Designing a nanobody against a DUF3572 protein

The target is a DUF3572 domain-containing protein from Alphaproteobacteria, or possibly one domain of it: MNMKKQMDRDQAELLAISGLQFIAGDHEQLARFLALSGVAPSDLRDSAGSADFLSGVLDFFLGNEATLLAFTASAGCDPSEVMTARNLLSRSQHE

The starting nanobody, numbered sequentially along its chain rather than by an antibody scheme, is: QVQLVESGGGLVQPGRSLRLSCAASGYDFSDEEVAWYRQAPGKQRELVASIFLDFLINYADSVKGRFTISRDNGKNTVYLQMNSLKPEDTAVYYCNVVLKDYWGQGTQVTVSS

Computed backbone of the complex, before any changes:
């Protein structure tokens, strides 16, 4: 469904993937993310296909204002879009 | 014994290409973030590119569109394809396993007419 200015699930997934890419480019944040998430590096590729994991990536940003602002400035989006994406990704696949 | 060996450096003219390799021995770095750094004389070491797994890739702004990082886990090797080389790319290039802080000895890249 193509809706103007509204985020869909695919866009939320792309935002979360770009967030993971942002984290990987900042070694301190990568170490912190891995420690908080408990996900082994070897499992990240499979986990990146999971909406639950991707919503967790966005939760990482939402839990730290400075990191959230840095990410959204880099991505060219509004911080509120991160919350919107997180909510879209946390919904059950059986809707 | 962990060893990272960079290769592929050399002297080239501006506009040419080089491909650097970082091969690991004694250590499988398939699940690690691997980065290329460079250091020109009198300058601070700077991140050039990084790859985590096969899809989480970052580049310094100065090399975007010209350099490509990749990996071949079957050969336990990470590559840096450097196209459209400029004199300001002249530096020693180092391979680094980011979270383990393993470094190679470096390979010299000189771009000069």

Every structure here is a computed model, so each effect on binding should be read as a prediction, not a measurement.

Design 1 makes three mutations in the binder's CDR2: S50G, F55L and L56I. In summary, the prediction is a setback. The mutations remove a hydroxyl, an aromatic ring and leucine's particular shape, but neither this variant nor the starting sequence can be placed reliably on the target, so contacts cannot explain the result. The starting sequence remains the parent.

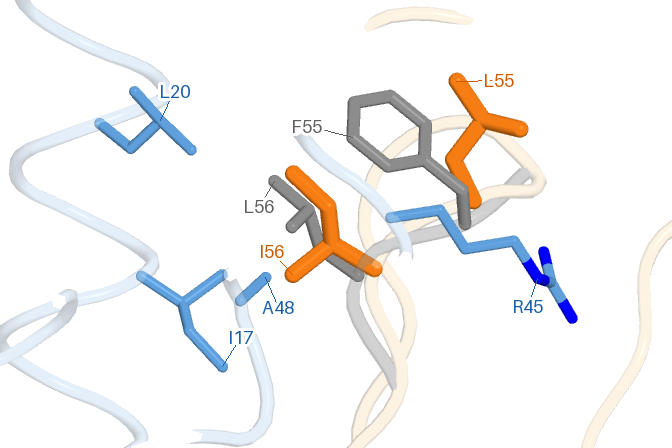
Binder mutations L56I and F55L with target I17, L20, R45 and A48, the old binder laid onto the new pose, with old side chains gray, new ones orange and target residues blue. Each close-up shows one of several predicted models, with close polar atoms joined by dashes; only those that persist from model to model count as bonds in the text.

Design 2 combines L53Y and D54Q in CDR2 with L99Y in CDR3. Predicted binding goes down. Two leucines become bulkier aromatics and a negative charge disappears, but without a dependable pose none can be singled out.

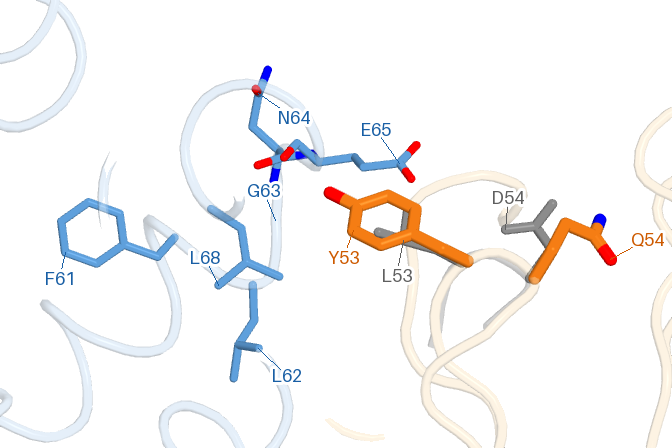
Binder mutations L53Y and D54Q with target F61 to E65 and L68, the old binder laid onto the new pose.

Design 3 carries I57P alone, in CDR2. Against the target, this is expected to make a worse binder. Proline restricts the backbone and removes its amide hydrogen, though the pose is too uncertain to show whether either matters.

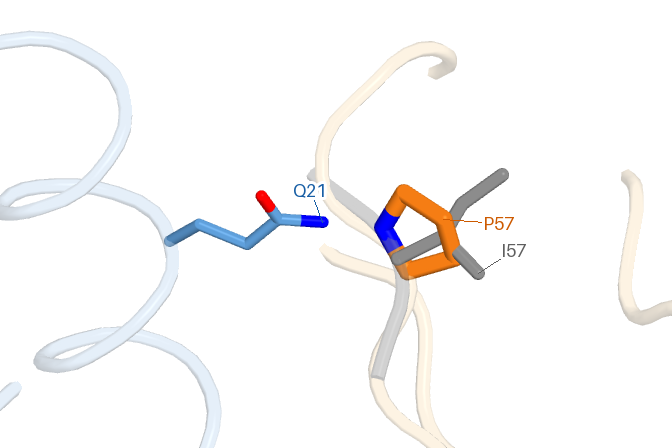
Binder mutation I57P with target Q21.

Design 4 enlarges a CDR2 ring with F52W. Its affinity probably sinks below that of the parent sequence. Tryptophan needs more room than phenylalanine, but again there are no trustworthy contacts to compare.

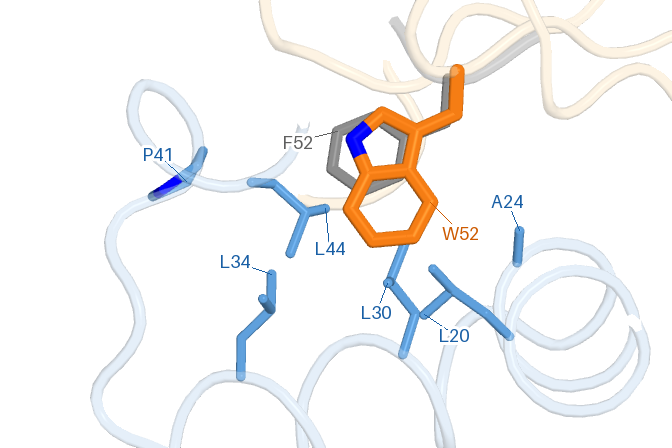
Binder mutation F52W with target L20, A24, L30, L34, P41 and L44.

Design 5 combines D31E in CDR1 with V98P and L99S in CDR3. The computed outcome, compared with the parent sequence, is a gain. A credible pose now appears, in which binder E31 grazes target P41 and S42, binder P98 rests against target H27, and binder S99 makes no consistent contact. The longer glutamate may reach farther and the proline may steady CDR3, but their contributions cannot be separated. This becomes the parent sequence.

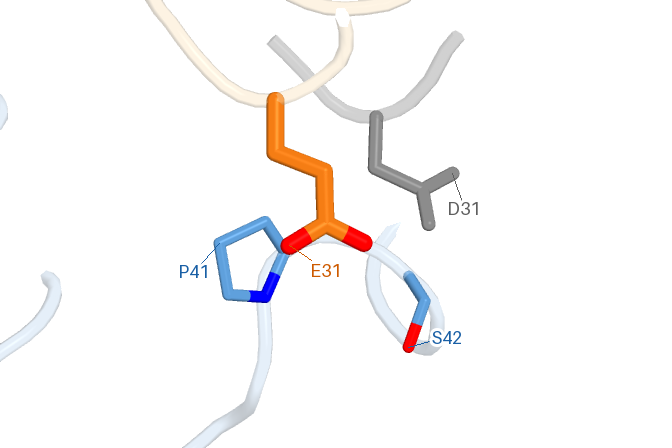
Binder mutation D31E with target P41 and S42.

Design 6 pairs S50N with L56M in CDR2. The predicted result is a large setback. In the parent sequence, binder S50 lightly touches target A24 and G25, while binder L56 lies against target L20, Q21 and A24. The variant has no reliable pose. Asparagine may crowd a close approach to the helix, or flexible methionine may fit less snugly than leucine.

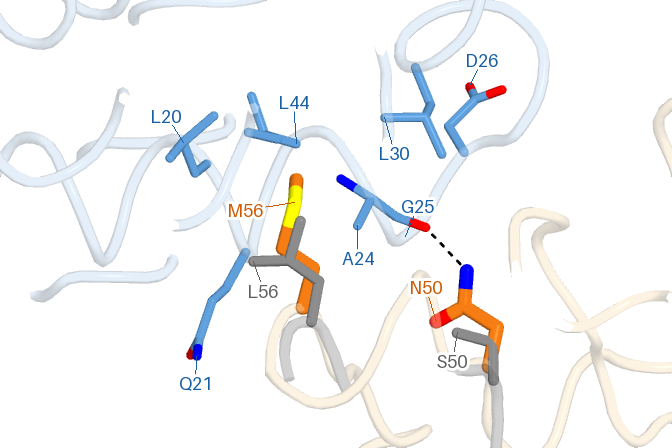
Binder mutations L56M and S50N with target L20, Q21, A24, G25, D26, L30 and L44.

Design 7 brings together E33R in CDR1 and I57P in CDR2. Modeled binding goes up. Binder E33 touches only target L30, whereas R33 keeps that contact, adds target D26 and hydrogen bonds to the backbone of target A24 and G25. Binder I57 merely brushes target Q21, but P57 hydrogen bonds to it through the backbone. Binder F52 also gains contact with target A24.

Reversing the charge near acidic target D26 plausibly helps. I57P alone is unfavorable in design 3, so either its effect depends on the surrounding sequence or the arginine outweighs it. Both mutations enter the parent sequence.

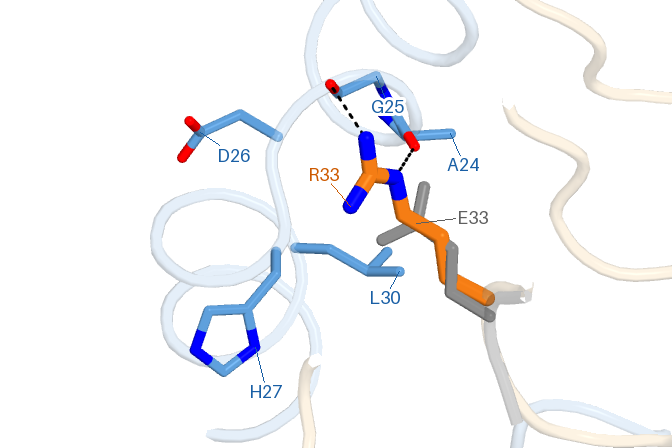
Binder mutation E33R with target A24, G25, D26, H27 and L30.

Design 8 makes the reversions E31D and P57I along with S99F. Together they are predicted to give a far worse binder. The parent sequence has binder E31 against target P41, binder P57 bonded to target Q21 and binder S99 just reaching target H27. The variant cannot be placed with confidence, and the shorter acid, freer backbone or added ring could each be responsible.

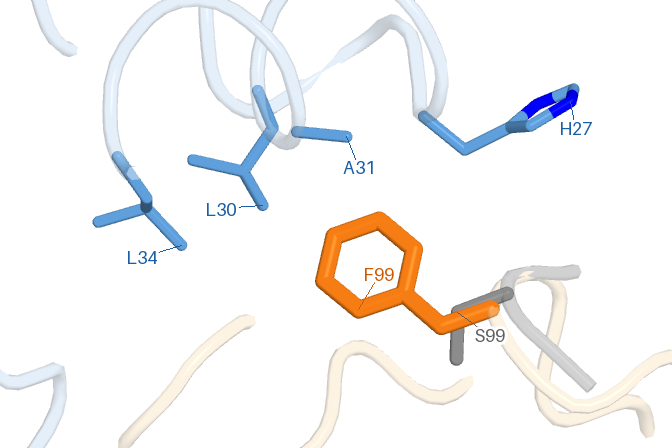
Binder mutation S99F with target H27, L30, A31 and L34.

Design 9 tests N58L in CDR2. Its affinity probably falls below that of the parent sequence. Binder N58 hydrogen bonds to the backbone of target Q21 and sits against target G25. Leucine, similar in size but nonpolar, cannot make that bond and only skims G25. Binder P57 also loses its bond to target Q21, binder R33 its contact with target L30, and binder F52 its contact with target P41. The asparagine therefore seems to help seat the wider interface.

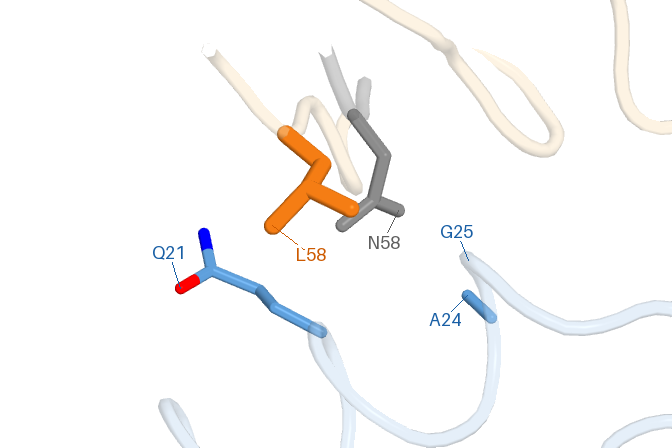
Binder mutation N58L with target Q21, A24 and G25.

Design 10 alters CDR2 with L53F, P57K and N58S. Relative to the parent sequence, the computed outcome is a heavy loss. No dependable pose remains. Binder L53 normally nestles against target P41 and L44, where a ring may fit poorly, and the other mutations replace both residues that hydrogen bond to target Q21.

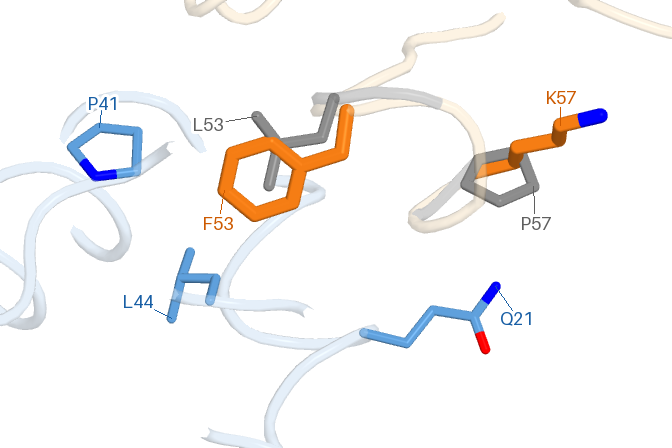
Binder mutations L53F and P57K with target Q21, P41 and L44, the variant laid onto the earlier design's pose.

Design 11 makes the single mutation L53R. The prediction amounts to a large setback. Leucine's contacts with target P41 and L44 give way to an unresolved pose. Those two side chains are nonpolar and offer a charged group nothing in exchange for the water it would shed, which probably explains the cost.

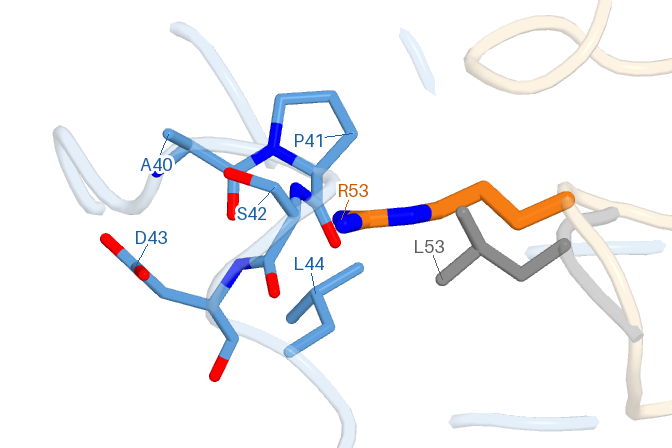
Binder mutation L53R with target A40 to L44, the variant laid onto the earlier design's pose.

Design 12 combines L56D, N58Y and S99A. Predicted binding drops sharply. The model no longer settles on a pose. Aspartate brings a charge to where binder L56 covers target L20, Q21 and A24, and tyrosine replaces the small amide bonded to the target Q21 backbone. Either seems likelier to matter than trimming binder S99, which scarcely reaches target H27.

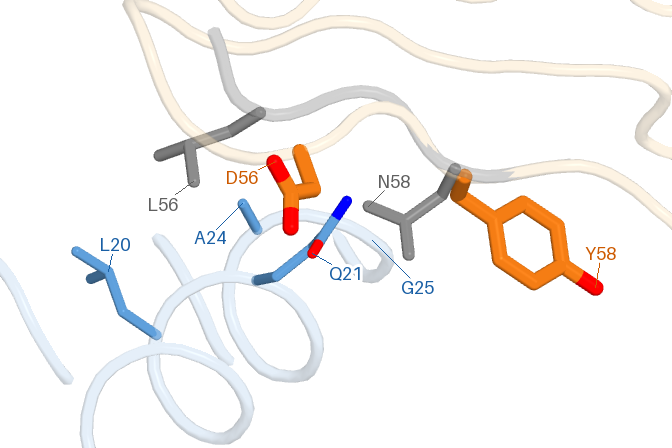
Binder mutations N58Y and L56D with target L20, Q21, A24 and G25, the variant laid onto the earlier design's pose.

Design 13 introduces S99Y in CDR3. This is expected to make a worse binder against the target. Tyrosine, like serine, only grazes target H27, and the backbone bond from binder P57 to target Q21 disappears. The extra bulk apparently buys no useful contact, though why a bond in another loop suffers is unclear.

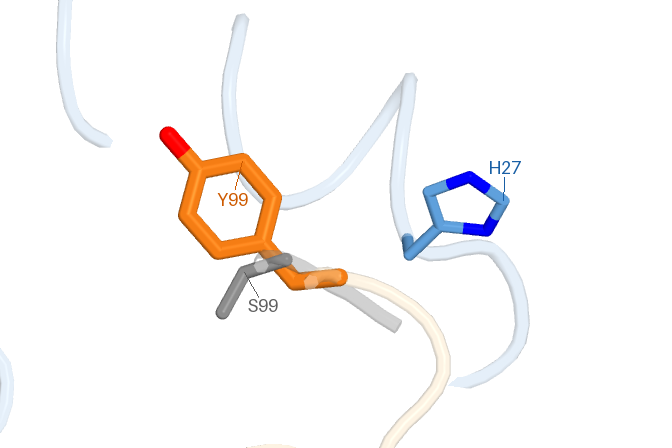
Binder mutation S99Y with target H27.

Design 14 carries L53A, F55E and L56A. Its affinity probably sinks far below that of the parent sequence. The pose becomes uncertain. The alanines cut back the binder's cover of target P41 and L44 on one side and target L20, Q21 and A24 on the other. Glutamate could in principle pair with target R45, against which binder F55 lies, but any such benefit fails to offset the combined changes.

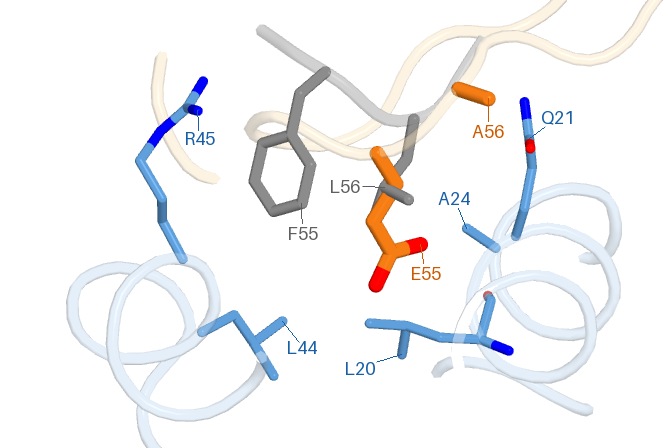
Binder mutations L56A and F55E with target L20, Q21, A24, L44 and R45, the variant laid onto the earlier design's pose.

Design 15 tests R33L in CDR1. Compared with the parent sequence, the predicted outcome is a large gain. Binder R33 hydrogen bonds to the backbone of target A24 and G25 and touches target D26 and L30. Leucine gives all this up and leans on target H27 instead.

A shorter list of contacts can thus accompany better predicted binding. One interpretation is that a charge here, whether glutamate or arginine, is costly to pull out of water, and that arginine's hydrogen bonds repay only part of the cost. Compact, nonpolar leucine would avoid that penalty. L33 joins the parent sequence.

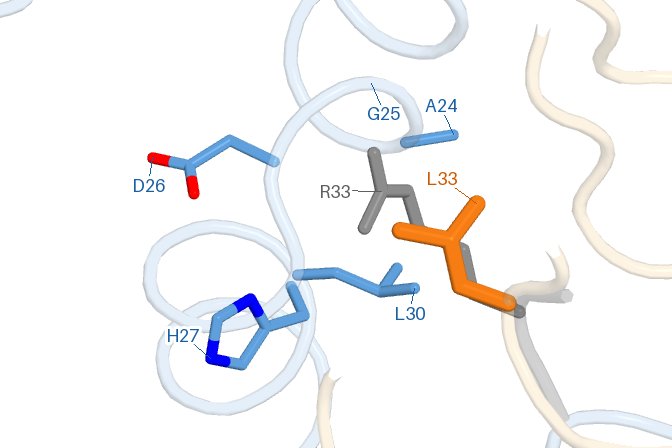
Binder mutation R33L with target A24, G25, D26, H27 and L30.

Design 16 makes the conservative mutation L53M. In brief, it is a predicted setback. Methionine keeps leucine's contact with target P41 but loses the one with target L44. Together with L53R, this suggests that the site needs both nonpolar character and a shape that reaches the two target residues at once.

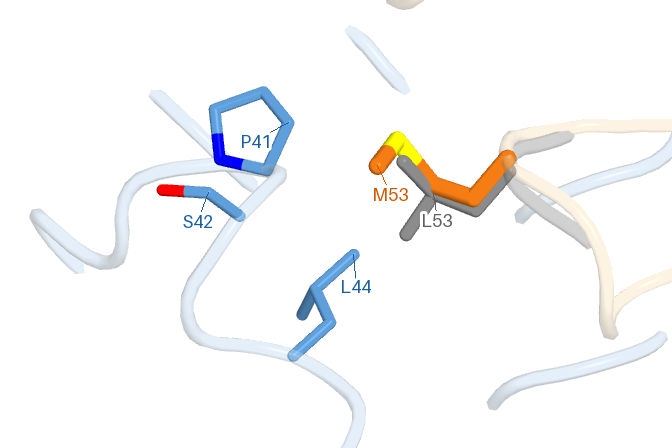
Binder mutation L53M with target P41, S42 and L44.

Design 17 pairs L56I with P57R. Computed binding falls steeply. The parent's contacts, from binder L56 to target L20, Q21 and A24 and from binder P57 to target Q21, give way to an unreliable pose. Isoleucine branches closer to the backbone than leucine, and arginine lacks proline's rigidity, so either could unsettle this stretch of CDR2.

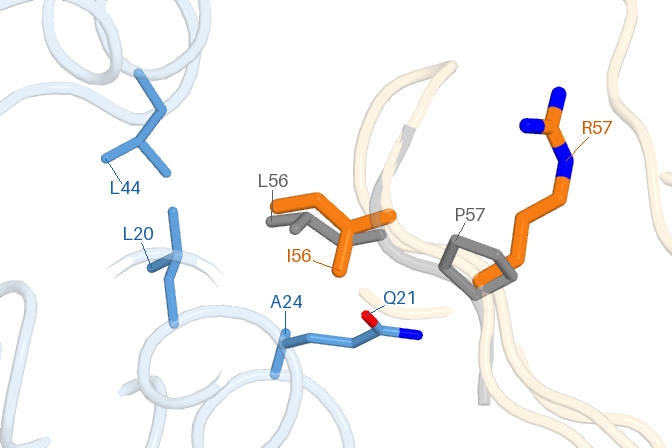
Binder mutations L56I and P57R with target L20, Q21, A24 and L44.

Design 18 combines F52L with P57S. Against the target, the model indicates a much worse binder. Binder F52 spans target A24, L30, L34, P41 and L44, a broad nonpolar patch that leucine may be too small to fill. Serine could also loosen the backbone bonded to target Q21. With no clear pose for the variant, the two effects cannot be told apart.

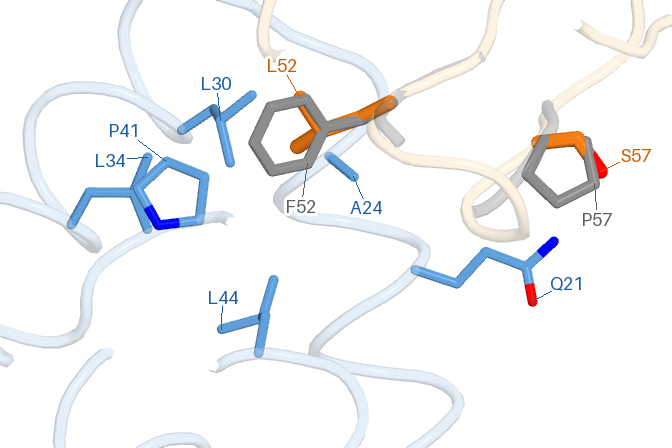
Binder mutations F52L and P57S with target Q21, A24, L30, L34, P41 and L44, the variant laid onto the earlier design's pose.

Design 19 makes E31A, F52I and F55V. Its affinity probably ends up far below that of the parent sequence. All three side chains shrink, and a credible pose is lost. Binder E31 ordinarily meets target P41, binder F52 covers the nonpolar patch, and binder F55 lies across target L44 and R45. The likely cause is lost contact surface, though no single mutation can be blamed.

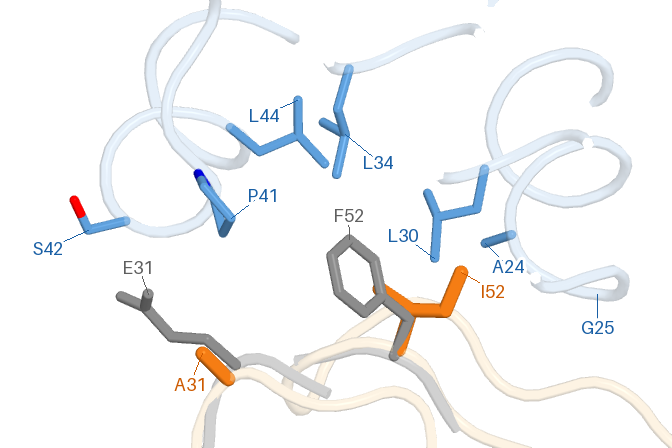
Binder mutations F52I and E31A with target A24, G25, L30, L34, P41, S42 and L44, the variant laid onto the earlier design's pose.

The best sequence overall is design 15, which differs from the start by D31E, E33L, I57P, V98P and L99S. It is predicted to bind far better than the starting nanobody, with moderate confidence in the modeled interface. Its sequence is: QVQLVESGGGLVQPGRSLRLSCAASGYDFSEELVAWYRQAPGKQRELVASIFLDFLPNYADSVKGRFTISRDNGKNTVYLQMNSLKPEDTAVYYCNVPSKDYWGQGTQVTVSS

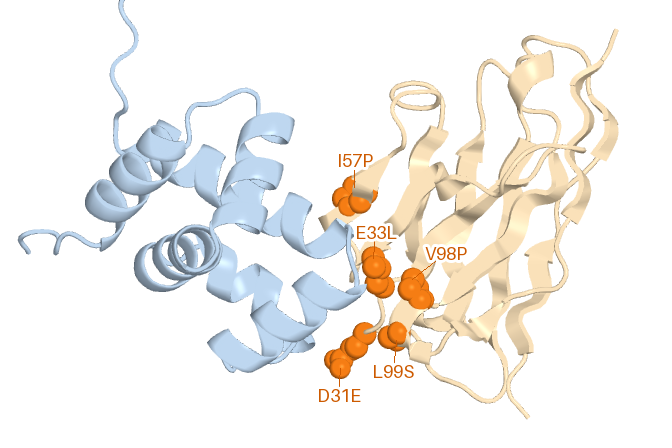
The final complex, with the target pale blue, the binder pale orange and side chains that differ from the start shown as orange spheres.

The predictions favor a binder that covers this mostly helical site with nonpolar CDR2 side chains. Binder F52 spans target A24, L30, L34, P41 and L44, with binder L53 against target P41 and L44, binder F55 against target L44 and R45, and binder L56 against target L20, Q21 and A24. Leucine at 53 is supported by single mutations, while the case for F52, F55 and L56 rests mostly on combined ones.

A few polar contacts accompany this core. Binder N58 and the backbone of binder P57 hydrogen bond to target Q21, and binder D54 forms a salt bridge with target R45, although its contribution is never tested alone. Binder L33 and P98 meet target H27, and binder E31 meets target P41. At binder position 33 the predictions strongly prefer leucine to arginine, and at 99 they prefer small serine to tyrosine. They argue against placing charge on the nonpolar patch, shrinking or reshaping the side chains that cover it, and giving up the hydrogen bonds to target Q21.